Student: The target is a pyridoxamine 5'-phosphate oxidase family protein from Nocardia: MPCGRGRWPCFDFCWGSTRVGGSVEEVGKLVPRRDRPDTGRHMVELSRGEAMGLLATAPFGRIVFTSNALPAVRPVNHLVEPDGSVIVRTSLLPGLRSTGSVIVAYQADAIDPLQWLGWSVVVTGPARTVTAPDVLADYEHSLDAFVASGNNRVIVIEPTMVTGVRLVERPPEPTAR

The starting binder is a 68-residue minibinder: HDEDDAIDDFLRAKRQLKRAIESGDADAEDEARRLLREALRRLDPDVPEAEAEDYVDQFFRNAAARRN

Computed backbone of the complex, before any changes:
């Protein structure tokens, strides 16, 4: 789908096929500092492809939306399509009709609570309800609801903006002796 | 309502291509790629043919890589 003034969301990512020269190997060279709990942690920006690839591995995430002019957050299961579209099952989003879209954010992460190392990815873009019965049935077969409910919908989110960071520990300063 | 039908067709075609790849049926893959290309063109008639082909190729490669 082309970007710009088109009615369908833009996609221009490729995950799983990228051998970025610096991301994986550079992370592999970092040595955790076990004697210093929170010194030296830094964020490294992920490419779009790396971010979408990590998002696809997460078991669930959070959809962020506007409710009564305030931000609201709901945990949901998701899957990531080969074109980067994010599919979720959740209850109705305020202002979303069967024909139209609302802007949402979708966030997932994997951060080790002991090391405080890992990654976080946010996707921002239009969310649309899936209404065709056969498409709905396919997604419902492939994606469990986070909470069992009779009113769940299948929502497709276009990744118009993708922001990803990796939380890494810098190598310790050389010590004398 | 033509936009709604085009969106539905596009979503359906993506699912069909994923299923064809998972089954390993080359004839089903060829048909699903054709349907996805056509659905994309209906959704956005201004998209150049080459871009539609690139999208379908990239979708295919990404879907096939997951199976690995």
């Amino acid at each position: 789908m082309p970007c710009g003034r088109g009615r369908w969301p833009c996609f221009d990512f490729c995950w799983g096929s990228t051998r970025v020269g610096g991301s994986v190997e550079e992370v592999g060279k970092l040595v955790p500092r076990r004697d210093r709990p929170d010194t030296g942690r830094h964020m490294v920006e992920l490419s779009r492809g790396e971010a979408m690839g990590l998002l696809a591995t997460a078991p669930f995430g959070r959809i962020v939306f506007t409710s009564n002019a305030l931000p609201a957050v709901r945990p949901v299961n998701h899957l990531v399509e080969p074109d980067g579209s994010v599919i979720v099952r959740t209850s109705l989003l305020p202002g979303l009709r069967s024909t139209g879209s609302v802007i949402v954010a979708y966030q997932a992460d994997a951060i080790d609570p002991l090391q405080w190392l890992g990654w976080s990815v946010v996707v921002t873009g239009p969310a649309r309800t899936v209404t065709a019965p056969d498409v709905l049935a396919d997604y419902e077969h492939s994606l469990d609801a986070f909470v069992a409910s009779g009113n769940n919908r299948v929502i497709v989110i276009e990744p118009t903006m993708v922001t990803g960071v990796r939380l890494v520990e810098r190598p310790p300063e050389p010590t004398a002796r | 309502h033509d936009e709604d039908d085009a969106i539905d067709d596009f979503l359906r075609a993506k699912r069909q291509l994923k299923r064809a790849i998972e089954s390993g049926d080359a004839d089903a893959e060829d048909e699903a790629r054709r349907l996805l290309r056509e659905a994309l063109r209906r959704l956005d008639p201004d998209v150049p043919e080459a871009e539609a082909e690139d999208y379908v190729d990239q979708f295919f490669r990404n879907a096939a890589a997951r199976r690995n």

Where do they meet?

Tutor: The binder's first helix lies across the target's Arg128, Val135, Asp138 and Val156, while its third covers Pro82 and Asp83. All structures and binding effects here are computed, not measured. Each mutant is compared with the baseline, the best design so far.

Student: Should I expect D8W, V47K and Q58W together to leave binding intact?

Tutor: No, predicted binding is far worse, with no reliable placement. First-helix Asp8 originally touches the target's Ala132, while loop Val47 and third-helix Gln58 make no lasting contact. No single swap can be blamed.

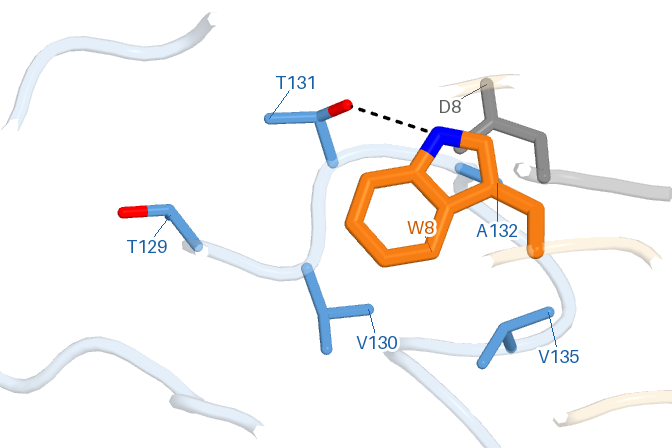
D8W near the target's Thr131 and Ala132, with the old side chain gray, the new one orange and target residues blue. In every panel, a dashed line is a polar contact in that particular model; the description keeps to bonds found in a majority of the models.

Student: After F59Y, does the binder bind more or less avidly?

Tutor: Less avidly, the model suggests. This third-helix ring still rests on the target's Pro82 and Asp83 and adds a hydrogen bond to Glu81. Perhaps that fails to repay stripping water from the hydroxyl.

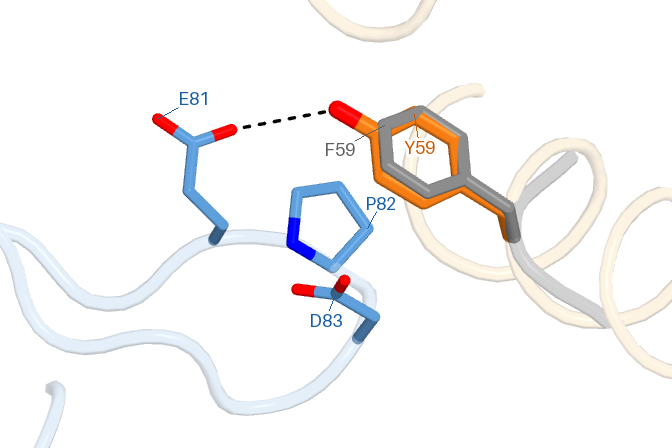
F59Y with the target's Glu81, Pro82 and Asp83.

Student: What happens to affinity with L11H?

Tutor: Predicted affinity falls sharply, and the docking becomes uncertain. First-helix Leu11 sits against the target's Val135 and Val156, a greasy patch that probably suits polar histidine poorly.

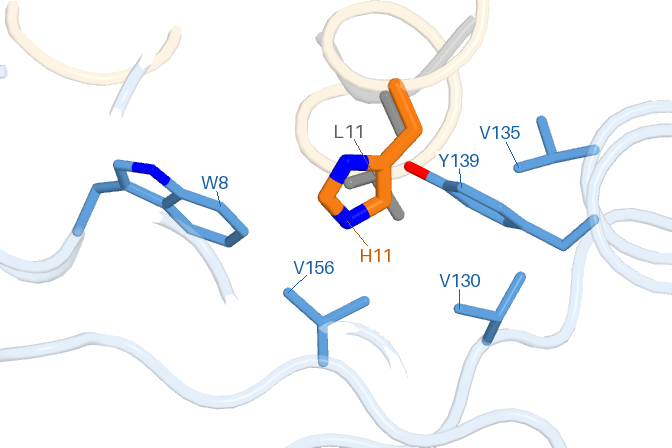
L11H laid onto the earlier pose, near the target's Val135 and Val156.

Student: Would one anticipate weaker binding from D8P?

Tutor: Yes, much weaker binding is predicted, with no dependable arrangement. Proline lacks a backbone hydrogen to donate, so it likely distorts the first helix where Asp8 meets the target's Ala132.

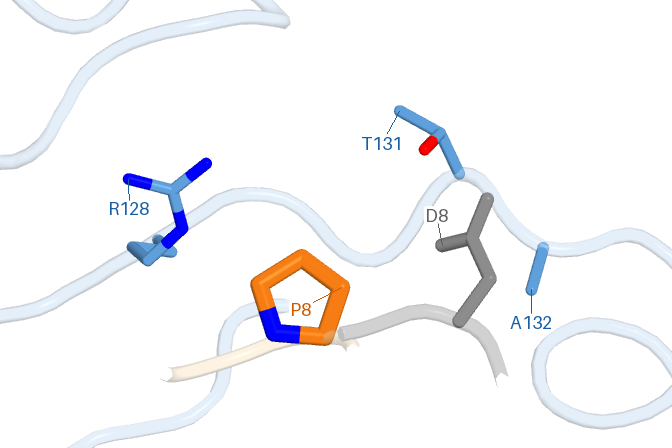
D8P near the target's Thr131 and Ala132.

Student: With A63F, does the binder hold on differently?

Tutor: It is predicted to lose hold badly and has no convincing position. Third-helix Ala63 nestles against the target's Pro82, presumably leaving no room for a ring.

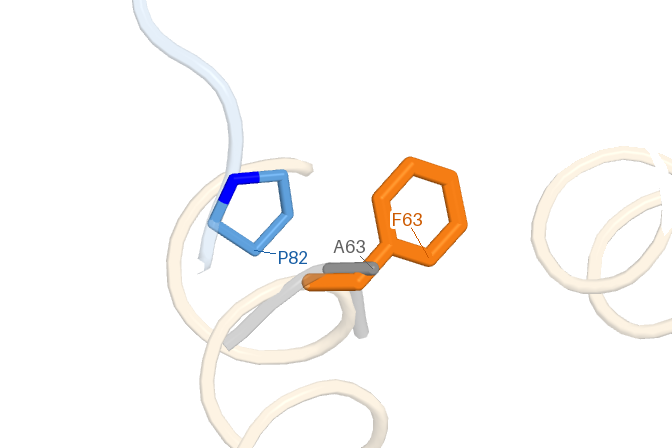
A63F beside the target's Pro82.

Student: How does I7F affect recognition?

Tutor: Predicted recognition improves, making this the baseline. First-helix Ile7 touches the target's Arg128; phenylalanine reaches Val156 too, and the binder's Leu11 gains Val130. The larger side chain seems to fill out the hydrophobic contact.

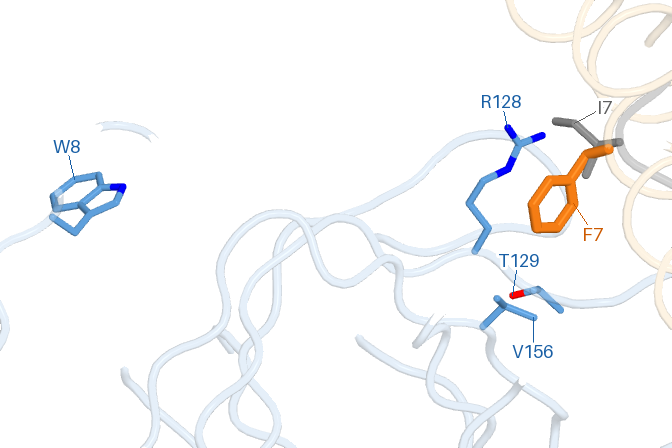
I7F with the target's Arg128 and Val156.

Student: Should I expect E3V, F7Q and D8Q to change binding?

Tutor: They leave predicted binding intact, and the baseline stays. Along the first helix, position 3 stops grazing the target's Arg128 and position 7 loses Val156, but Gln8 adds hydrogen bonds to the backbone of Thr129, Thr131 and Ala132. Gains and losses may cancel.

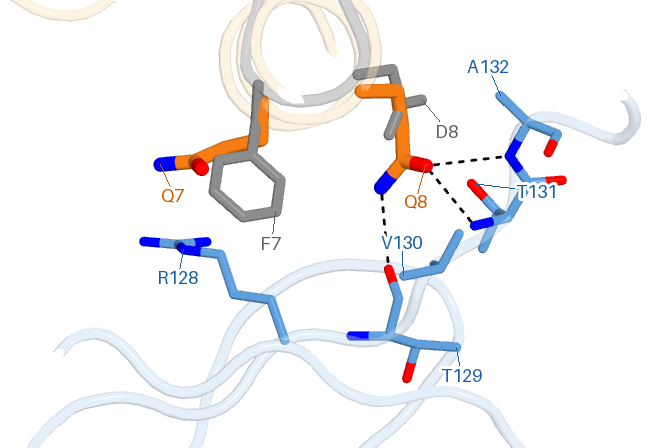
D8Q and F7Q near the target's Arg128 through Ala132, with the old binder laid onto the new pose.

Student: More or less avid after R66Q?

Tutor: Apparently neither; modelled binding is about the same. Third-helix Arg66 hydrogen-bonds to the target's Val80 backbone, which glutamine merely brushes, so that bond seems dispensable.

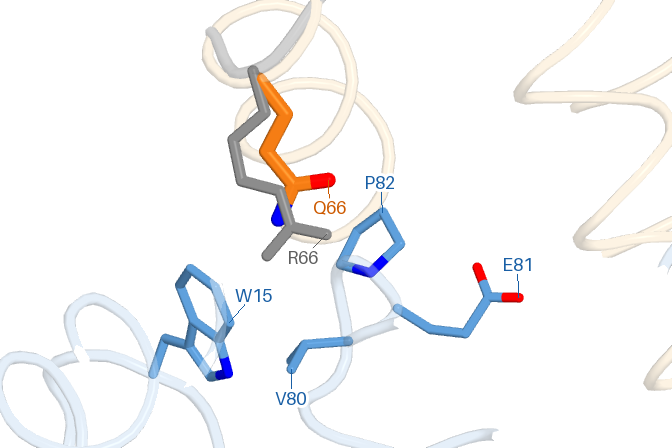
R66Q near the target's Val80 and Pro82, with the old binder laid onto the new pose.

Student: What happens to affinity with E3P, F7D and L11E?

Tutor: Computed affinity plunges. Pro3 makes no lasting contact. Both new acids form salt bridges with the target's Arg128, but Asp7 loses Val156 and Glu11 loses Val130 and Val135. Charge pairing probably cannot replace that hydrophobic packing, though the swaps aren't separated.

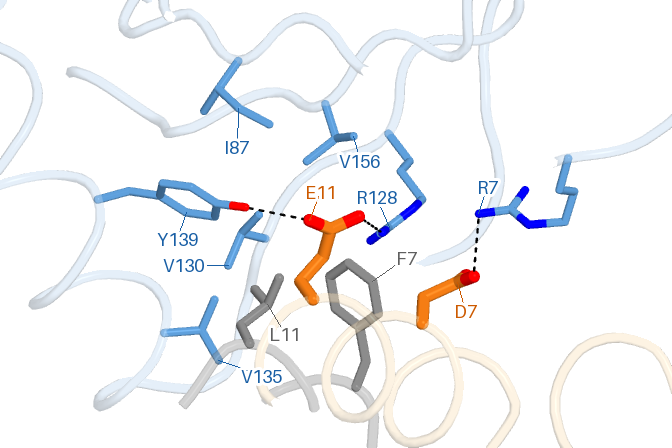
L11E and F7D with the target's Arg128, Val130, Val135 and Val156.

Student: Would one anticipate E3Y binding less well?

Tutor: No, comparable binding is predicted. Tyrosine leans on the target's Arg128, which Glu3 only skims, but extra contact at this helix tip appears to add little.

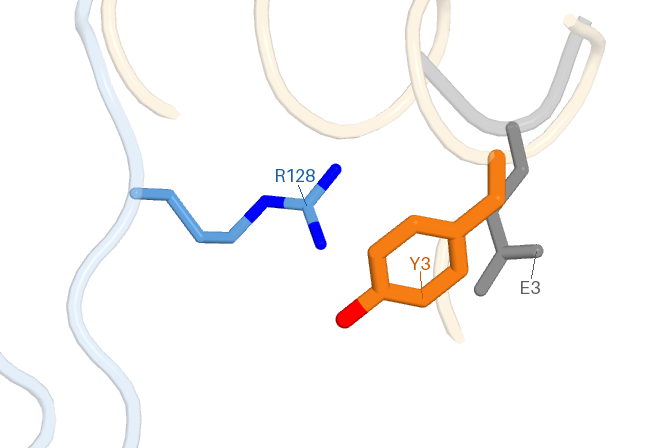
E3Y beside the target's Arg128, with the old binder laid onto the new pose.

Student: Does R15L hold on differently?

Tutor: Yes, better in the model, and it becomes the baseline. First-helix Arg15 forms a salt bridge with the target's Asp138; leucine simply rests against that residue. The contacts don't explain the gain, though exposed salt bridges are often worth little.

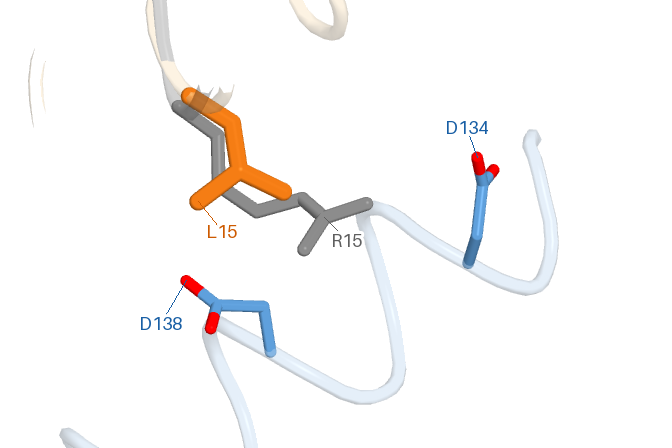
R15L with the target's Asp134 and Asp138.

Student: What do F7N, F10Y and L15S do to recognition?

Tutor: Predicted recognition suffers greatly. Tyr10, also on the first helix, gains a hydrogen bond to the target's Asp83, and Ser15 one to Asp138. But Asn7 hardly reaches Arg128, and the binder's Leu11 loses Val130. Lost packing plausibly outweighs the new bonds.

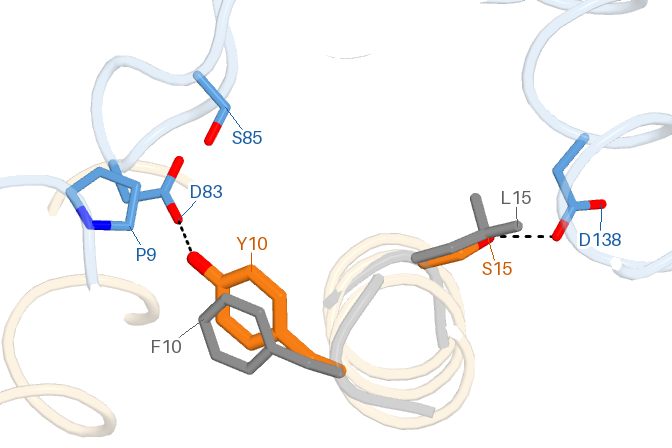
F10Y and L15S near the target's Asp83 and Asp138, with the old binder laid onto the new pose.

Student: Should I expect F7E, L11M and R66M to change binding?

Tutor: Predicted binding stays level, so the baseline stands. Glu7 keeps the target's Arg128 and pairs with its Arg7. Met11 keeps Val130 and Val135 and adds Tyr139 and Val156, perhaps offsetting the missing ring. Met66 trades a hydrogen bond for contact with the target's Trp15 and Pro82.

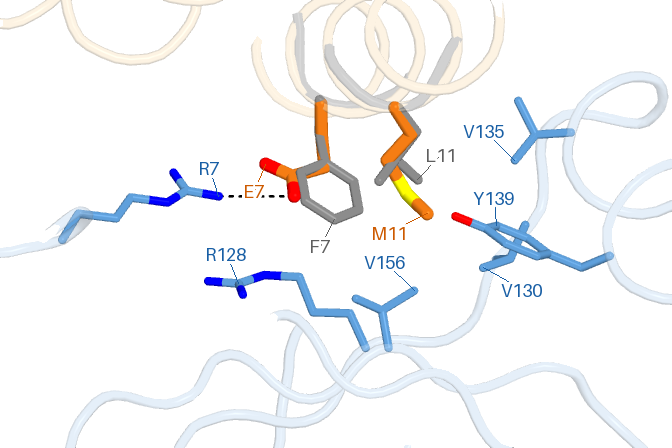
L11M and F7E near the target's Arg7, Arg128 and Val135, with the old binder laid onto the new pose.

Student: More or less avid after D8V?

Tutor: Neither, by prediction. Valine touches the target's Ala132 just as aspartate does, suggesting the charge is unnecessary.

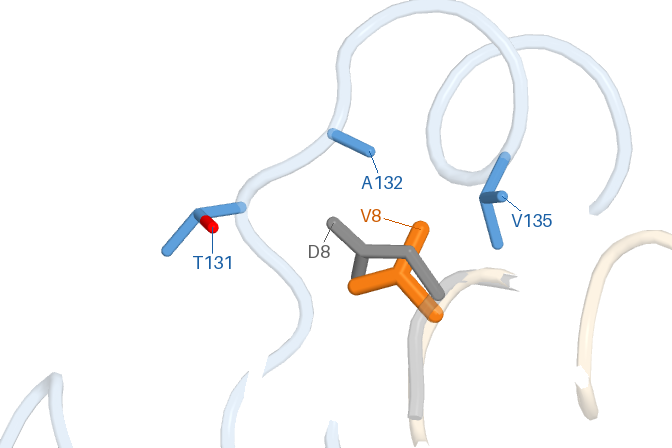
D8V near the target's Thr131 and Ala132.

Student: What happens to affinity with F59I?

Tutor: Modelled affinity drops steeply. Isoleucine keeps the target's Asp83 but loses Pro82, the binder shifts, and its Lys18 and Asn62 leave Pro82 too. A flat ring against that proline seems to anchor the third helix.

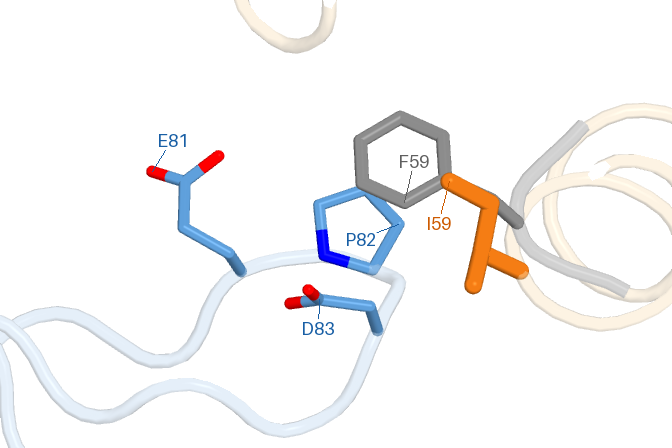
F59I with the target's Pro82 and Asp83.

Student: Would one anticipate weaker binding from D8Q, L15F and D44K?

Tutor: No, better binding is predicted, and this becomes the baseline. Gln8 hydrogen-bonds to the target's backbone at Thr129, Thr131 and Ala132. Phe15 extends from Asp138 to Asp134 and Val135. In the binder's loop, where Asp44 has no steady partner, lysine lies against the target's Trp8 and pairs with Glu158. Any of these may contribute.

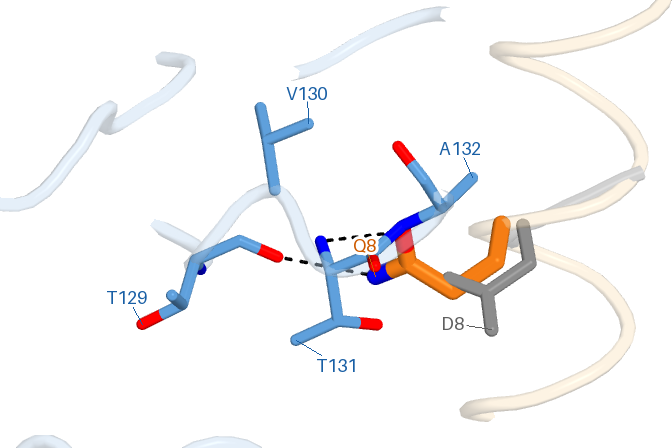
D8Q near the target's Thr129 through Ala132, with the old binder laid onto the new pose.

Student: With E3P, F15L and R66M, does it hold on differently?

Tutor: Not really; the predicted hold is similar, and the baseline remains. Position 3 still has no steady contact, Leu15 keeps the target's Val135 and Asp138, and Met66 keeps Pro82 while losing backbone hydrogen bonds. Neither Phe15's ring nor Arg66's charge looks essential.

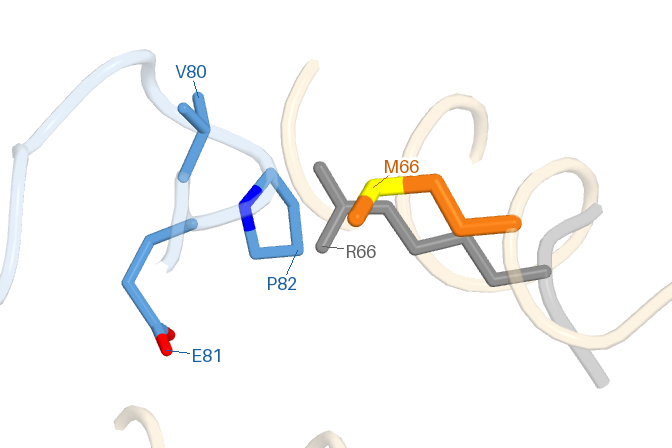
R66M with the target's Val80, Glu81 and Pro82.

Student: How does K44Y affect recognition?

Tutor: Predicted recognition suffers. Tyrosine loses the target's Trp8 and the Glu158 salt bridge, and the binder's Phe15 and Tyr55 also shed contacts. Lysine's long, positively charged side chain appears to suit both partners.

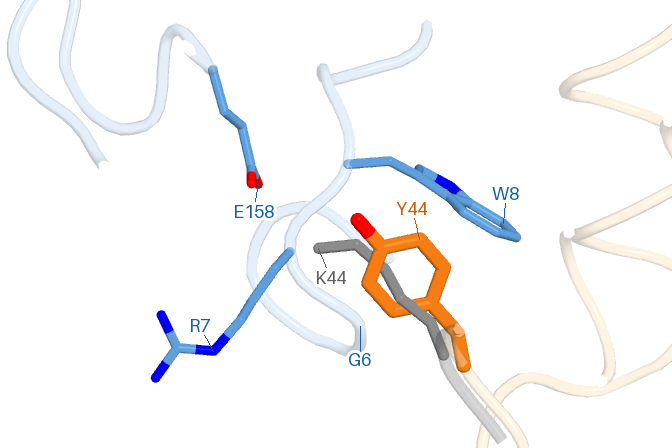
K44Y near the target's Trp8 and Glu158.

Student: Which design is best overall?

Tutor: The one with I7F, D8Q, R15F and D44K, predicted to bind far better than the start, with a confidently modelled interface: HDEDDAFQDFLRAKFQLKRAIESGDADAEDEARRLLREALRRLKPDVPEAEAEDYVDQFFRNAAARRN

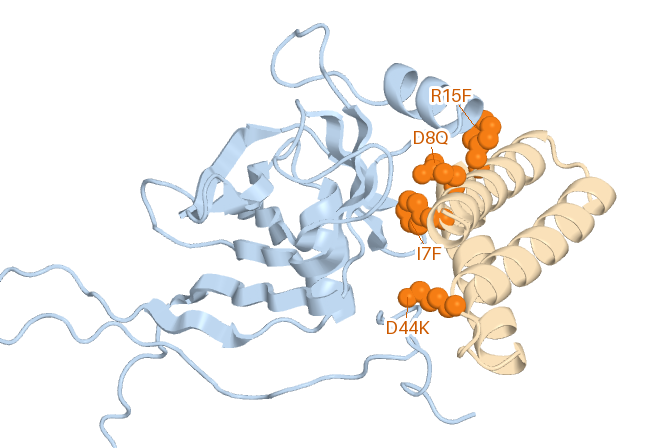
The final complex, target pale blue and binder pale orange, with side chains that differ from the start as orange spheres.

Student: So what does this target want?

Tutor: The predictions favor a hydrophobic first-helix face: leucine or perhaps methionine at 11 against the target's valines, leucine or phenylalanine at 15, and phenylalanine at 7, though glutamine or glutamate passes there alongside other swaps. They also favor Lys44 by the target's Trp8 and Glu158, and Phe59 with a small Ala63 over its Pro82. Gln8 bonds well to the target's backbone, although its separate benefit is unproven. Binder positions 3 and 66 are forgiving.

They argue against proline at 8, polar residues at 11, tyrosine at 44, tyrosine or isoleucine at 59, bulk at 63, and giving up close packing merely to add hydrogen bonds or salt bridges.